User: The target is the Filamentation induced by cAMP protein Fic-like C-terminal domain-containing protein from Gammaproteobacteria.

Target sequence: MIHLPVHPKAQEIISDPVSDPVTNLLYLLEQEDLGTAQLMKALNISHRSYFRKAYLQVGLDLGLIVMTLPDKPNSRNQKYHLTSKGKQLLQQVKER

Starting minibinder: SIARQLLTTGEMAQRTEDDGEFERYQNRIDVLVILLEREAAREGEEAMRAAKELIFYVMSLLN

Here is the predicted structure of the unmutated complex.
Amino acid sequence: MIHLPVHPKAQEIISDPVSDPVTNLLYLLEQEDLGTAQLMKALNISHRSYFRKAYLQVGLDLGLIVMTLPDKPNSRNQKYHLTSKGKQLLQQVKER
Amino acid sequence: SIARQLLTTGEMAQRTEDDGEFERYQNRIDVLVILLEREAAREGEEAMRAAKELIFYVMSLLN
Repeated sequence: MIHLPVHPKAQEIISDPVSDPVTNLLYLLEQEDLGTAQLMKALNISHRSYFRKAYLQVGLDLGLIVMTLPDKPNSRNQKYHLTSKGKQLLQQVKER
Repeated sequence: SIARQLLTTGEMAQRTEDDGEFERYQNRIDVLVILLEREAAREGEEAMRAAKELIFYVMSLLN
């Protein structure tokens, strides 16, 4: 199993995955690629700016998710895909 | 009403194919969501639940 980077946020996810917002984001994307509105609805989040900053940007910065349309970051068809690193983090969470 | 504006804006966003125009509707929706939740907070938990249901319905129109 490839070890995740030691970024402090990644360590927080491993420590308390059930309550960590990014972990819940990753679980949703395990099933299929999803857009911002779909993810917000599933997570019961109504404030888009907060969701983008607290969930999407963190997942992108840590390499846990990627955009499916990186050339068009503001596309209405934009979705997010769980990376191999994101899947490995979820597997570590599930083994607890 | 805020609720009506939110529904109308969501329907306009749903029909839009231009990414710039879609982003402008999204920004307007963001403001209306804040205002709707502020109004609902003054009225209590049932009003907030109804506001959240409307907000998430409108979000479903966007994808």

Advisor: All structures and binding outcomes here are computed rather than measured.

User: Can V33E in the binder be regarded as beneficial for engaging the target?

Advisor: No, it is predicted to be detrimental. V33, in the binder's second helix, rests against target S46, whereas the glutamate variant has no reliable bound arrangement. A charged side chain probably suits this close contact less well than a nonpolar one. The starting design remains the incumbent.

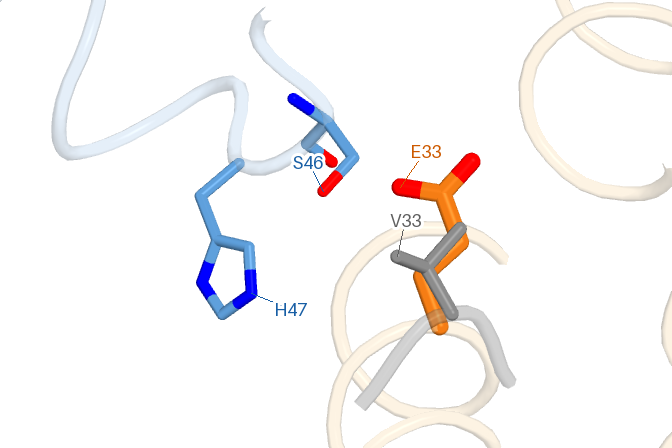
V33E beside target S46 and H47, with the old side chain gray, the new one orange and target residues blue. Throughout, dashed lines are the polar contacts of just the one model drawn; the text counts only contacts that most of the models share.

User: What's the verdict on E37K?

Advisor: Strongly unfavourable, with much weaker predicted binding. Binder E37, in the second helix, hydrogen-bonds to target S46 and H47. With lysine, the binder cannot be placed with confidence. Lysine reverses the charge and cannot accept hydrogen bonds as a carboxylate does, which plausibly explains the loss.

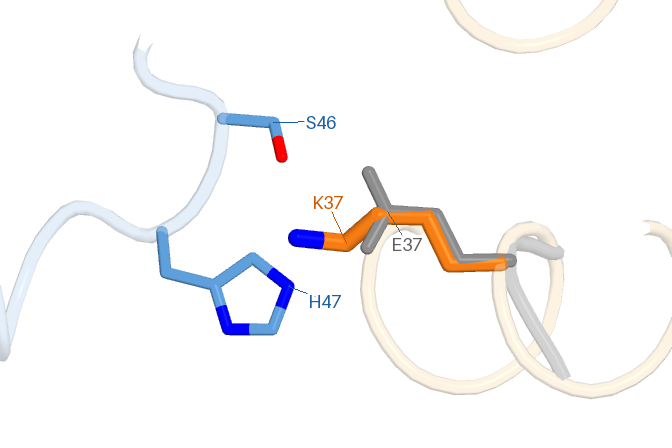
E37K overlaid on the incumbent's pose, with target S46 and H47.

User: Is R15Y something I'd regret ordering, binding-wise?

Advisor: Not really; predicted binding is about the same. R15, in the binder's first helix, has no consistent contact with the target, and tyrosine only grazes target R76. Neither seems to contribute much, and the replacement is not kept.

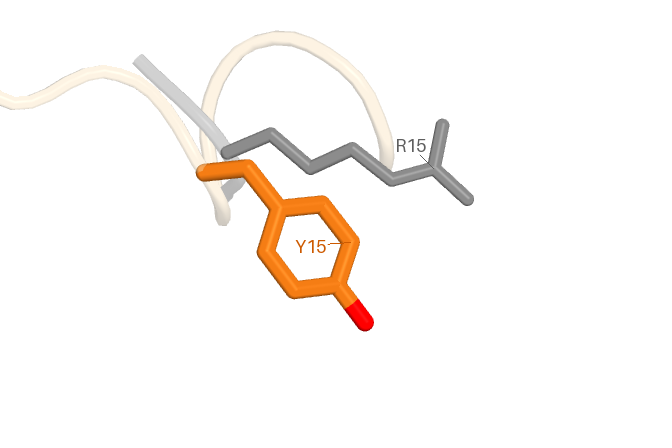
R15Y, with no target residue near enough to be drawn.

User: Is binding preserved, improved, or reduced following F22Q?

Advisor: Greatly reduced, in the prediction. Binder F22, in the second helix, lies against target R76, while the glutamine variant has no dependable pose. An aromatic ring offers arginine a broad, flat surface, which a flexible polar side chain probably cannot match. F22 stays.

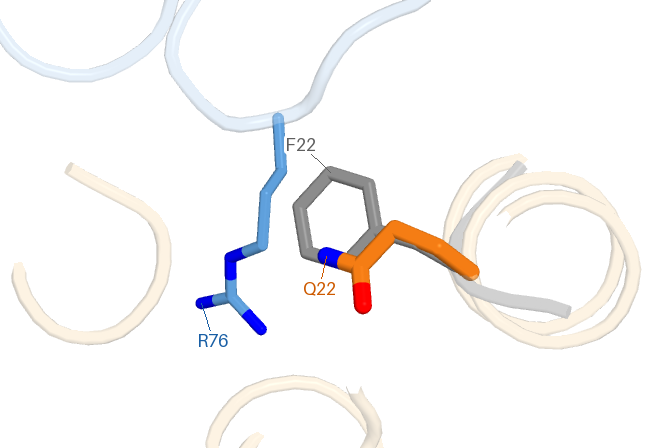
F22Q superimposed on the incumbent's pose, with target R76.

User: Can Q14L be considered beneficial?

Advisor: No, it is expected to weaken binding. Binder Q14, in the first helix, hydrogen-bonds through its backbone to target R76, whereas leucine only brushes that residue. Leucine has the same backbone groups, so the effect may be indirect, perhaps a small shift in how the helix end sits. Q14 is retained.

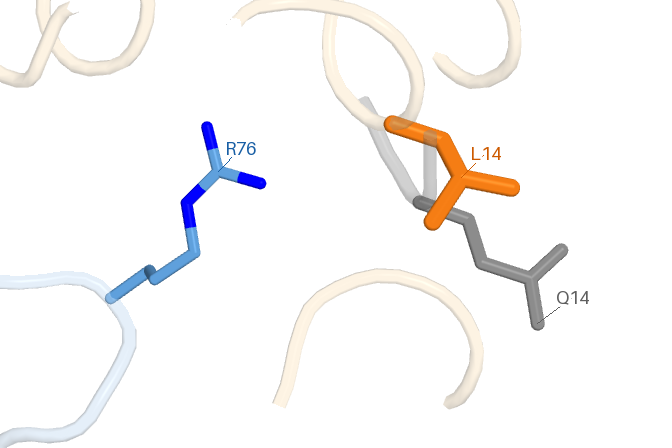
Q14L next to target R76.

User: What's the verdict on M59F?

Advisor: Favourable: predicted binding improves. Methionine at this position in the binder's third helix sits against target M40 and S46, and phenylalanine keeps those partners. The larger, more rigid ring may fill the space more snugly, particularly beside the nonpolar side chain of target M40. The M59F variant becomes the incumbent.

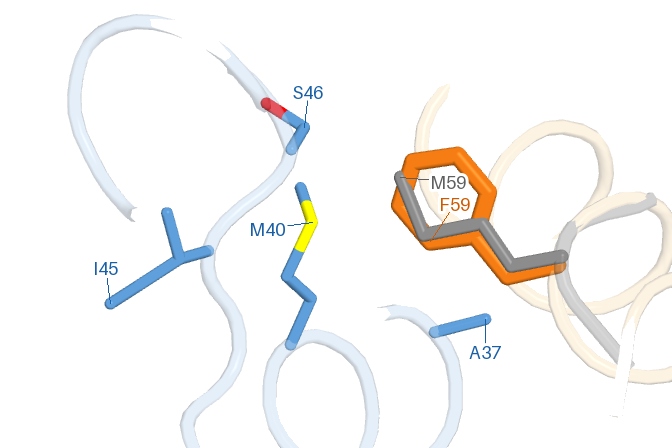
M59F among target A37, M40, I45 and S46.

User: Would I regret adding Q26L?

Advisor: Not really; modelled binding is essentially unchanged. Glutamine and leucine at this second-helix position both lean on target R48. Binder F59 gains contact with R48 too, but binder E23 loses its salt bridge to it, and binder D19 loses its packing against target S75 and its hydrogen bond to the backbone of target R76. The rearrangement brings no apparent net benefit, so Q26 stays.

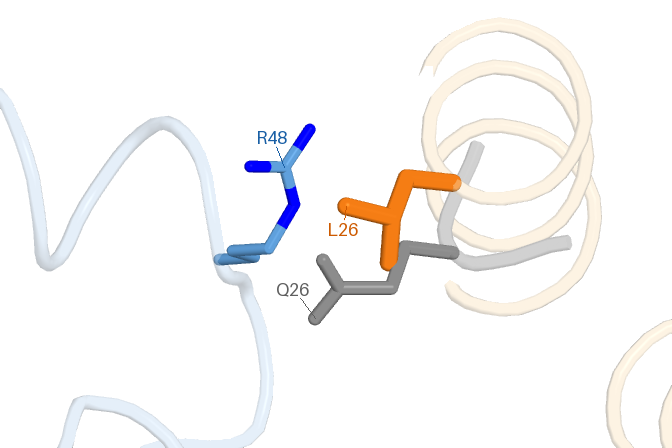
Q26L alongside target R48.

User: Does F56L leave binding preserved, improved, or reduced?

Advisor: Sharply reduced, according to the prediction. F56, in the binder's third helix, spreads across target K41, N44, I45 and S46. With leucine, the binder's placement becomes uncertain. In this incumbent, the smaller side chain seems unable to stand in for the ring, and F56 is kept.

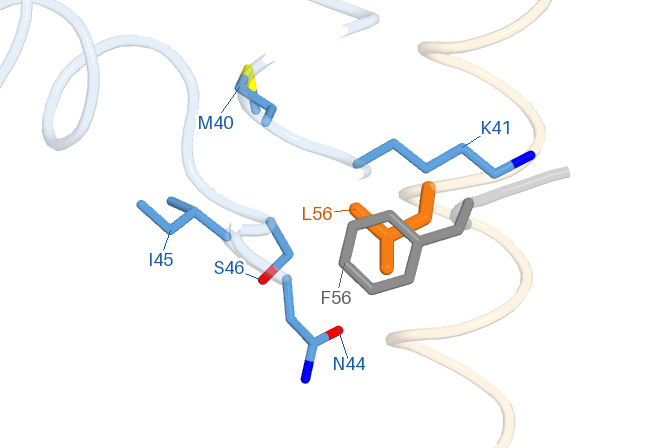
F56L with target M40, K41, N44, I45 and S46.

User: Can E37L be regarded as helpful for engaging the target?

Advisor: No, it is predicted to be highly detrimental. Leucine's side chain cannot make the hydrogen bonds that binder E37 forms with target S46 and H47, and no convincing complex emerges. Since both a neutral and a positive replacement fare badly, losing the carboxylate is the likely common cause. E37 stays.

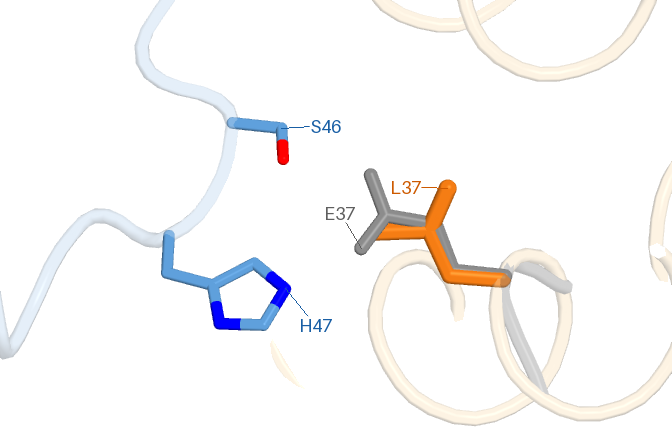
E37L laid over the incumbent's pose, with target S46 and H47.

User: What's the verdict on S60G?

Advisor: Favourable: computed binding is stronger. Serine at this position in the binder's third helix only skims target K41, and so does glycine, so the contacts don't explain the gain. Glycine usually costs a helix some stability, which makes this a poor result to generalize from. S60G joins M59F in the incumbent.

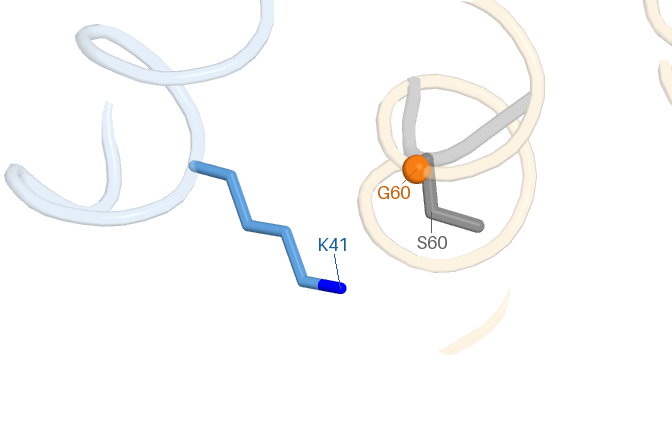
S60G near target K41.

User: Is V33I a replacement I'd regret?

Advisor: No, it improves predicted binding. Like valine, isoleucine at this second-helix position meets target S46, and binder F59 now also reaches target K41. The extra carbon may tighten the fit while keeping the site nonpolar, consistent with the poorer showing of glutamate here. The incumbent is now V33I/M59F/S60G.

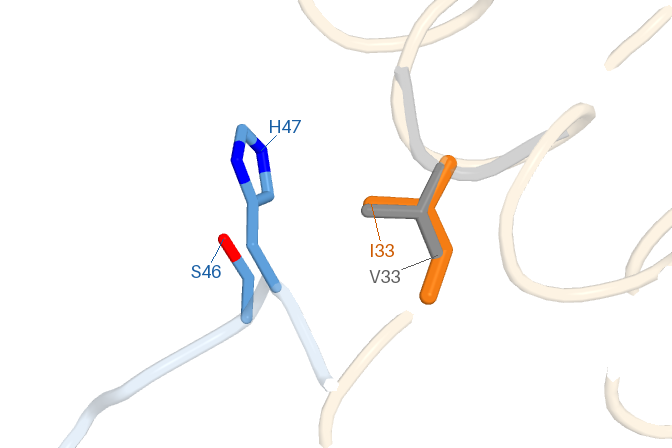
V33I beside target S46 and H47.

User: Is binding preserved, improved, or reduced following F56I?

Advisor: Predicted binding is reduced, by a wide margin. Isoleucine keeps the contact with target K41 but gives up those the ring makes with target N44, I45 and S46. Binder K52 also loses its hydrogen bond to target S46, although binder E37 gains packing against target H47. A side chain that branches so near the backbone probably cannot span this patch. The incumbent stands.

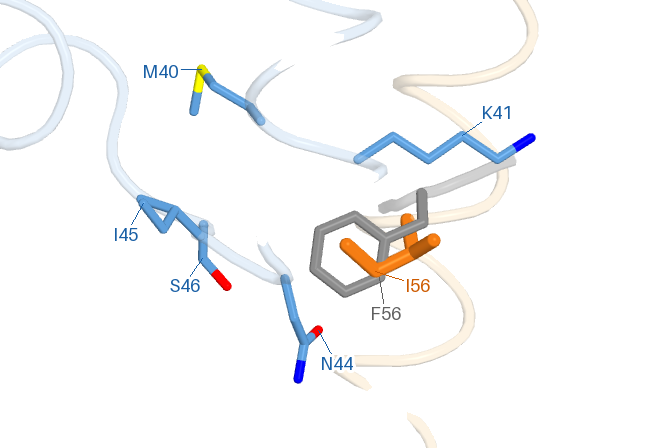
F56I facing target M40, K41, N44, I45 and S46.

User: On the present incumbent, can F56L be regarded as beneficial?

Advisor: No, here it is predicted to be inconsequential. Leucine holds on to target K41 and N44 but not I45 or S46, and binder I33 and E37 lose their respective packing and hydrogen bond with target S46. In possible compensation, binder K52 hydrogen-bonds to the side chain and backbone of target N44, and binder E37 settles against target H47.

The same replacement is very damaging without V33I/S60G, so its effect depends on the surrounding sequence, though neither of those replacements can be credited alone. F56 stays.

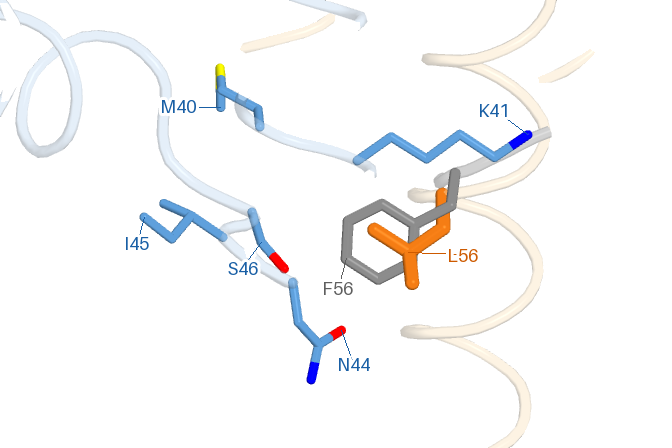
F56L amid target M40, K41, N44, I45 and S46.

User: What's the verdict on F22Y?

Advisor: Favourable, with stronger binding expected. Tyrosine preserves the ring's contact with target R76, while a backbone hydrogen bond to that arginine passes from binder A13 to binder Q14. Taken with F22Q, this suggests that a polar group is welcome provided the aromatic ring remains. F22Y is carried into the incumbent.

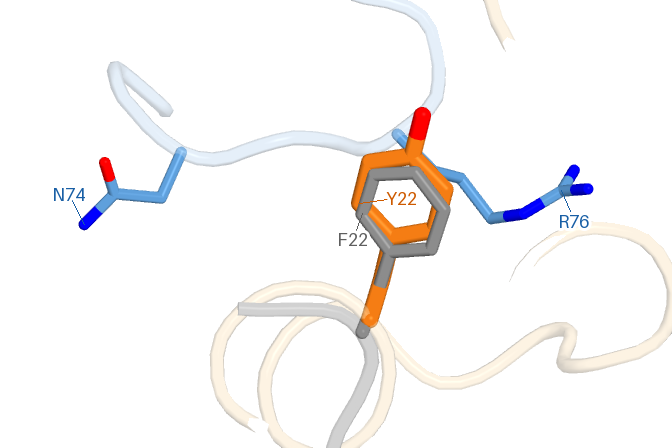
F22Y with target N74 and R76.

User: Would I regret ordering D30Y?

Advisor: Probably; predicted binding gets much worse. Binder D30, in the second helix, nestles against target R48 and forms a salt bridge with it. The tyrosine variant has no trustworthy placement on the target. Loss of the negative charge, added bulk or both could be responsible, and D30 is retained.

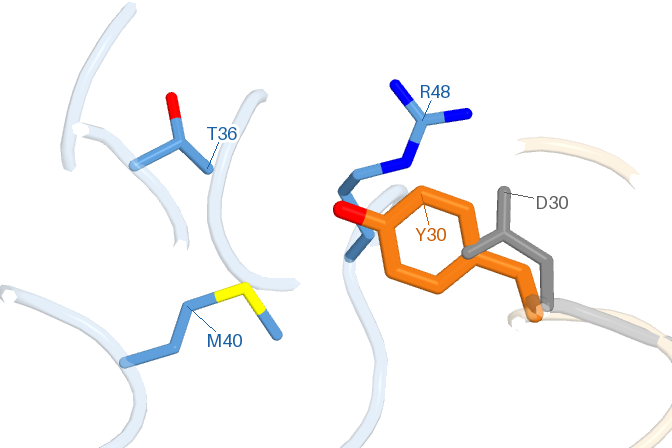
D30Y mapped onto the incumbent's pose, with target T36, M40 and R48.

User: After F56Y, is binding preserved, improved, or reduced?

Advisor: Preserved, as modelled. Tyrosine covers target K41, N44, I45 and S46 just as phenylalanine does, and adds a hydrogen bond to the backbone of N44. Elsewhere, binder Q14 loses its backbone hydrogen bond to target R76. Either ring appears to suit this patch, but the new bond brings no overall advantage, so the incumbent keeps F56.

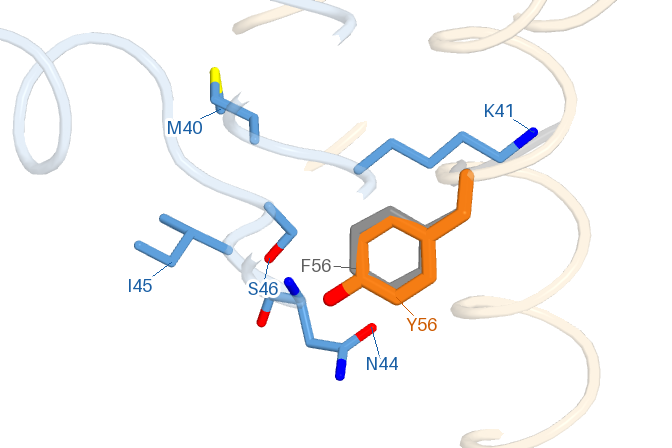
F56Y against target M40, K41, N44, I45 and S46.

User: Can N63D be counted as beneficial?

Advisor: No, it is detrimental to predicted binding. N63, in the binder's C-terminal loop, makes a backbone-to-backbone hydrogen bond with target A37 and also bonds to the backbone of target R76. Aspartate instead lies against target Q38 and bonds to its backbone. Binder F59 and L62 both lose contact with target A37, although binder A13 regains its backbone bond to target R76. Aspartate lacks asparagine's side-chain hydrogen-bond donor, which may let the tail slip out of place. N63 stays.

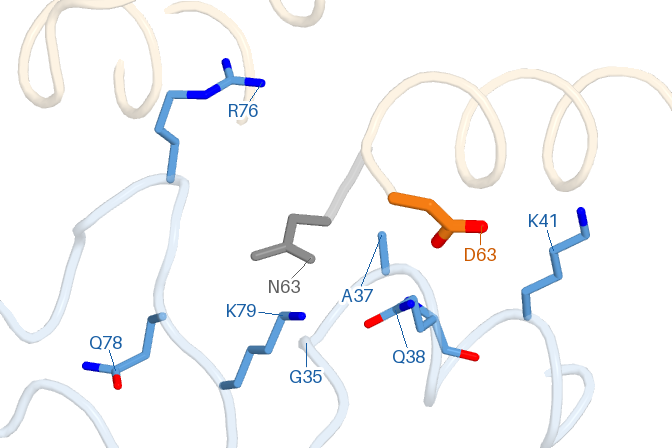
N63D with target G35, A37, Q38, K41, R76, Q78 and K79.

User: Which design comes out best overall?

Advisor: The incumbent carrying F22Y/V33I/M59F/S60G. It is predicted to bind far better than the starting design, and its interface is modelled with confidence.

Final sequence: SIARQLLTTGEMAQRTEDDGEYERYQNRIDVLIILLEREAAREGEEAMRAAKELIFYVFGLLN

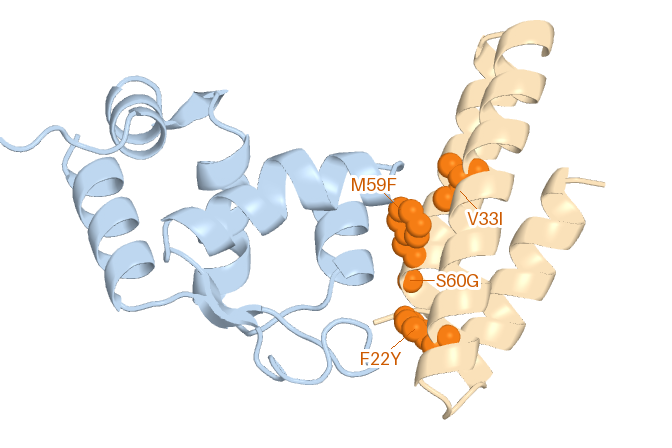
The whole final complex, with the target pale blue, the binder pale orange and side chains that differ from the start as orange spheres.

User: What does this target want from a binder?

Advisor: The predictions favour a binder whose second and third helices cover the target from A37 to R48, with a further hold on target R76. Acidic side chains suit binder position 30, which pairs with target R48, and position 37, which hydrogen-bonds to target S46 and H47. Between them, binder position 33 does best with nonpolar isoleucine against target S46.

Aromatic rings are favoured at binder position 22, preferably tyrosine, against target R76; at 56, as phenylalanine or tyrosine, across target K41 and N44 to S46; and at 59, as phenylalanine, on target A37, M40, K41 and S46. At the edges, the predictions support keeping binder Q14 and N63, and prefer G60 for reasons the contacts don't reveal. Binder positions 15 and 26 tolerate the replacements tried.

In the binder, the predictions argue against removing the acids at 30 and 37, losing the ring at 22, putting an acid at 33 or 63, or using leucine at 14 or isoleucine at 56. Leucine at 56 is tolerated in one background and very costly in another, so a ring is the safer choice there.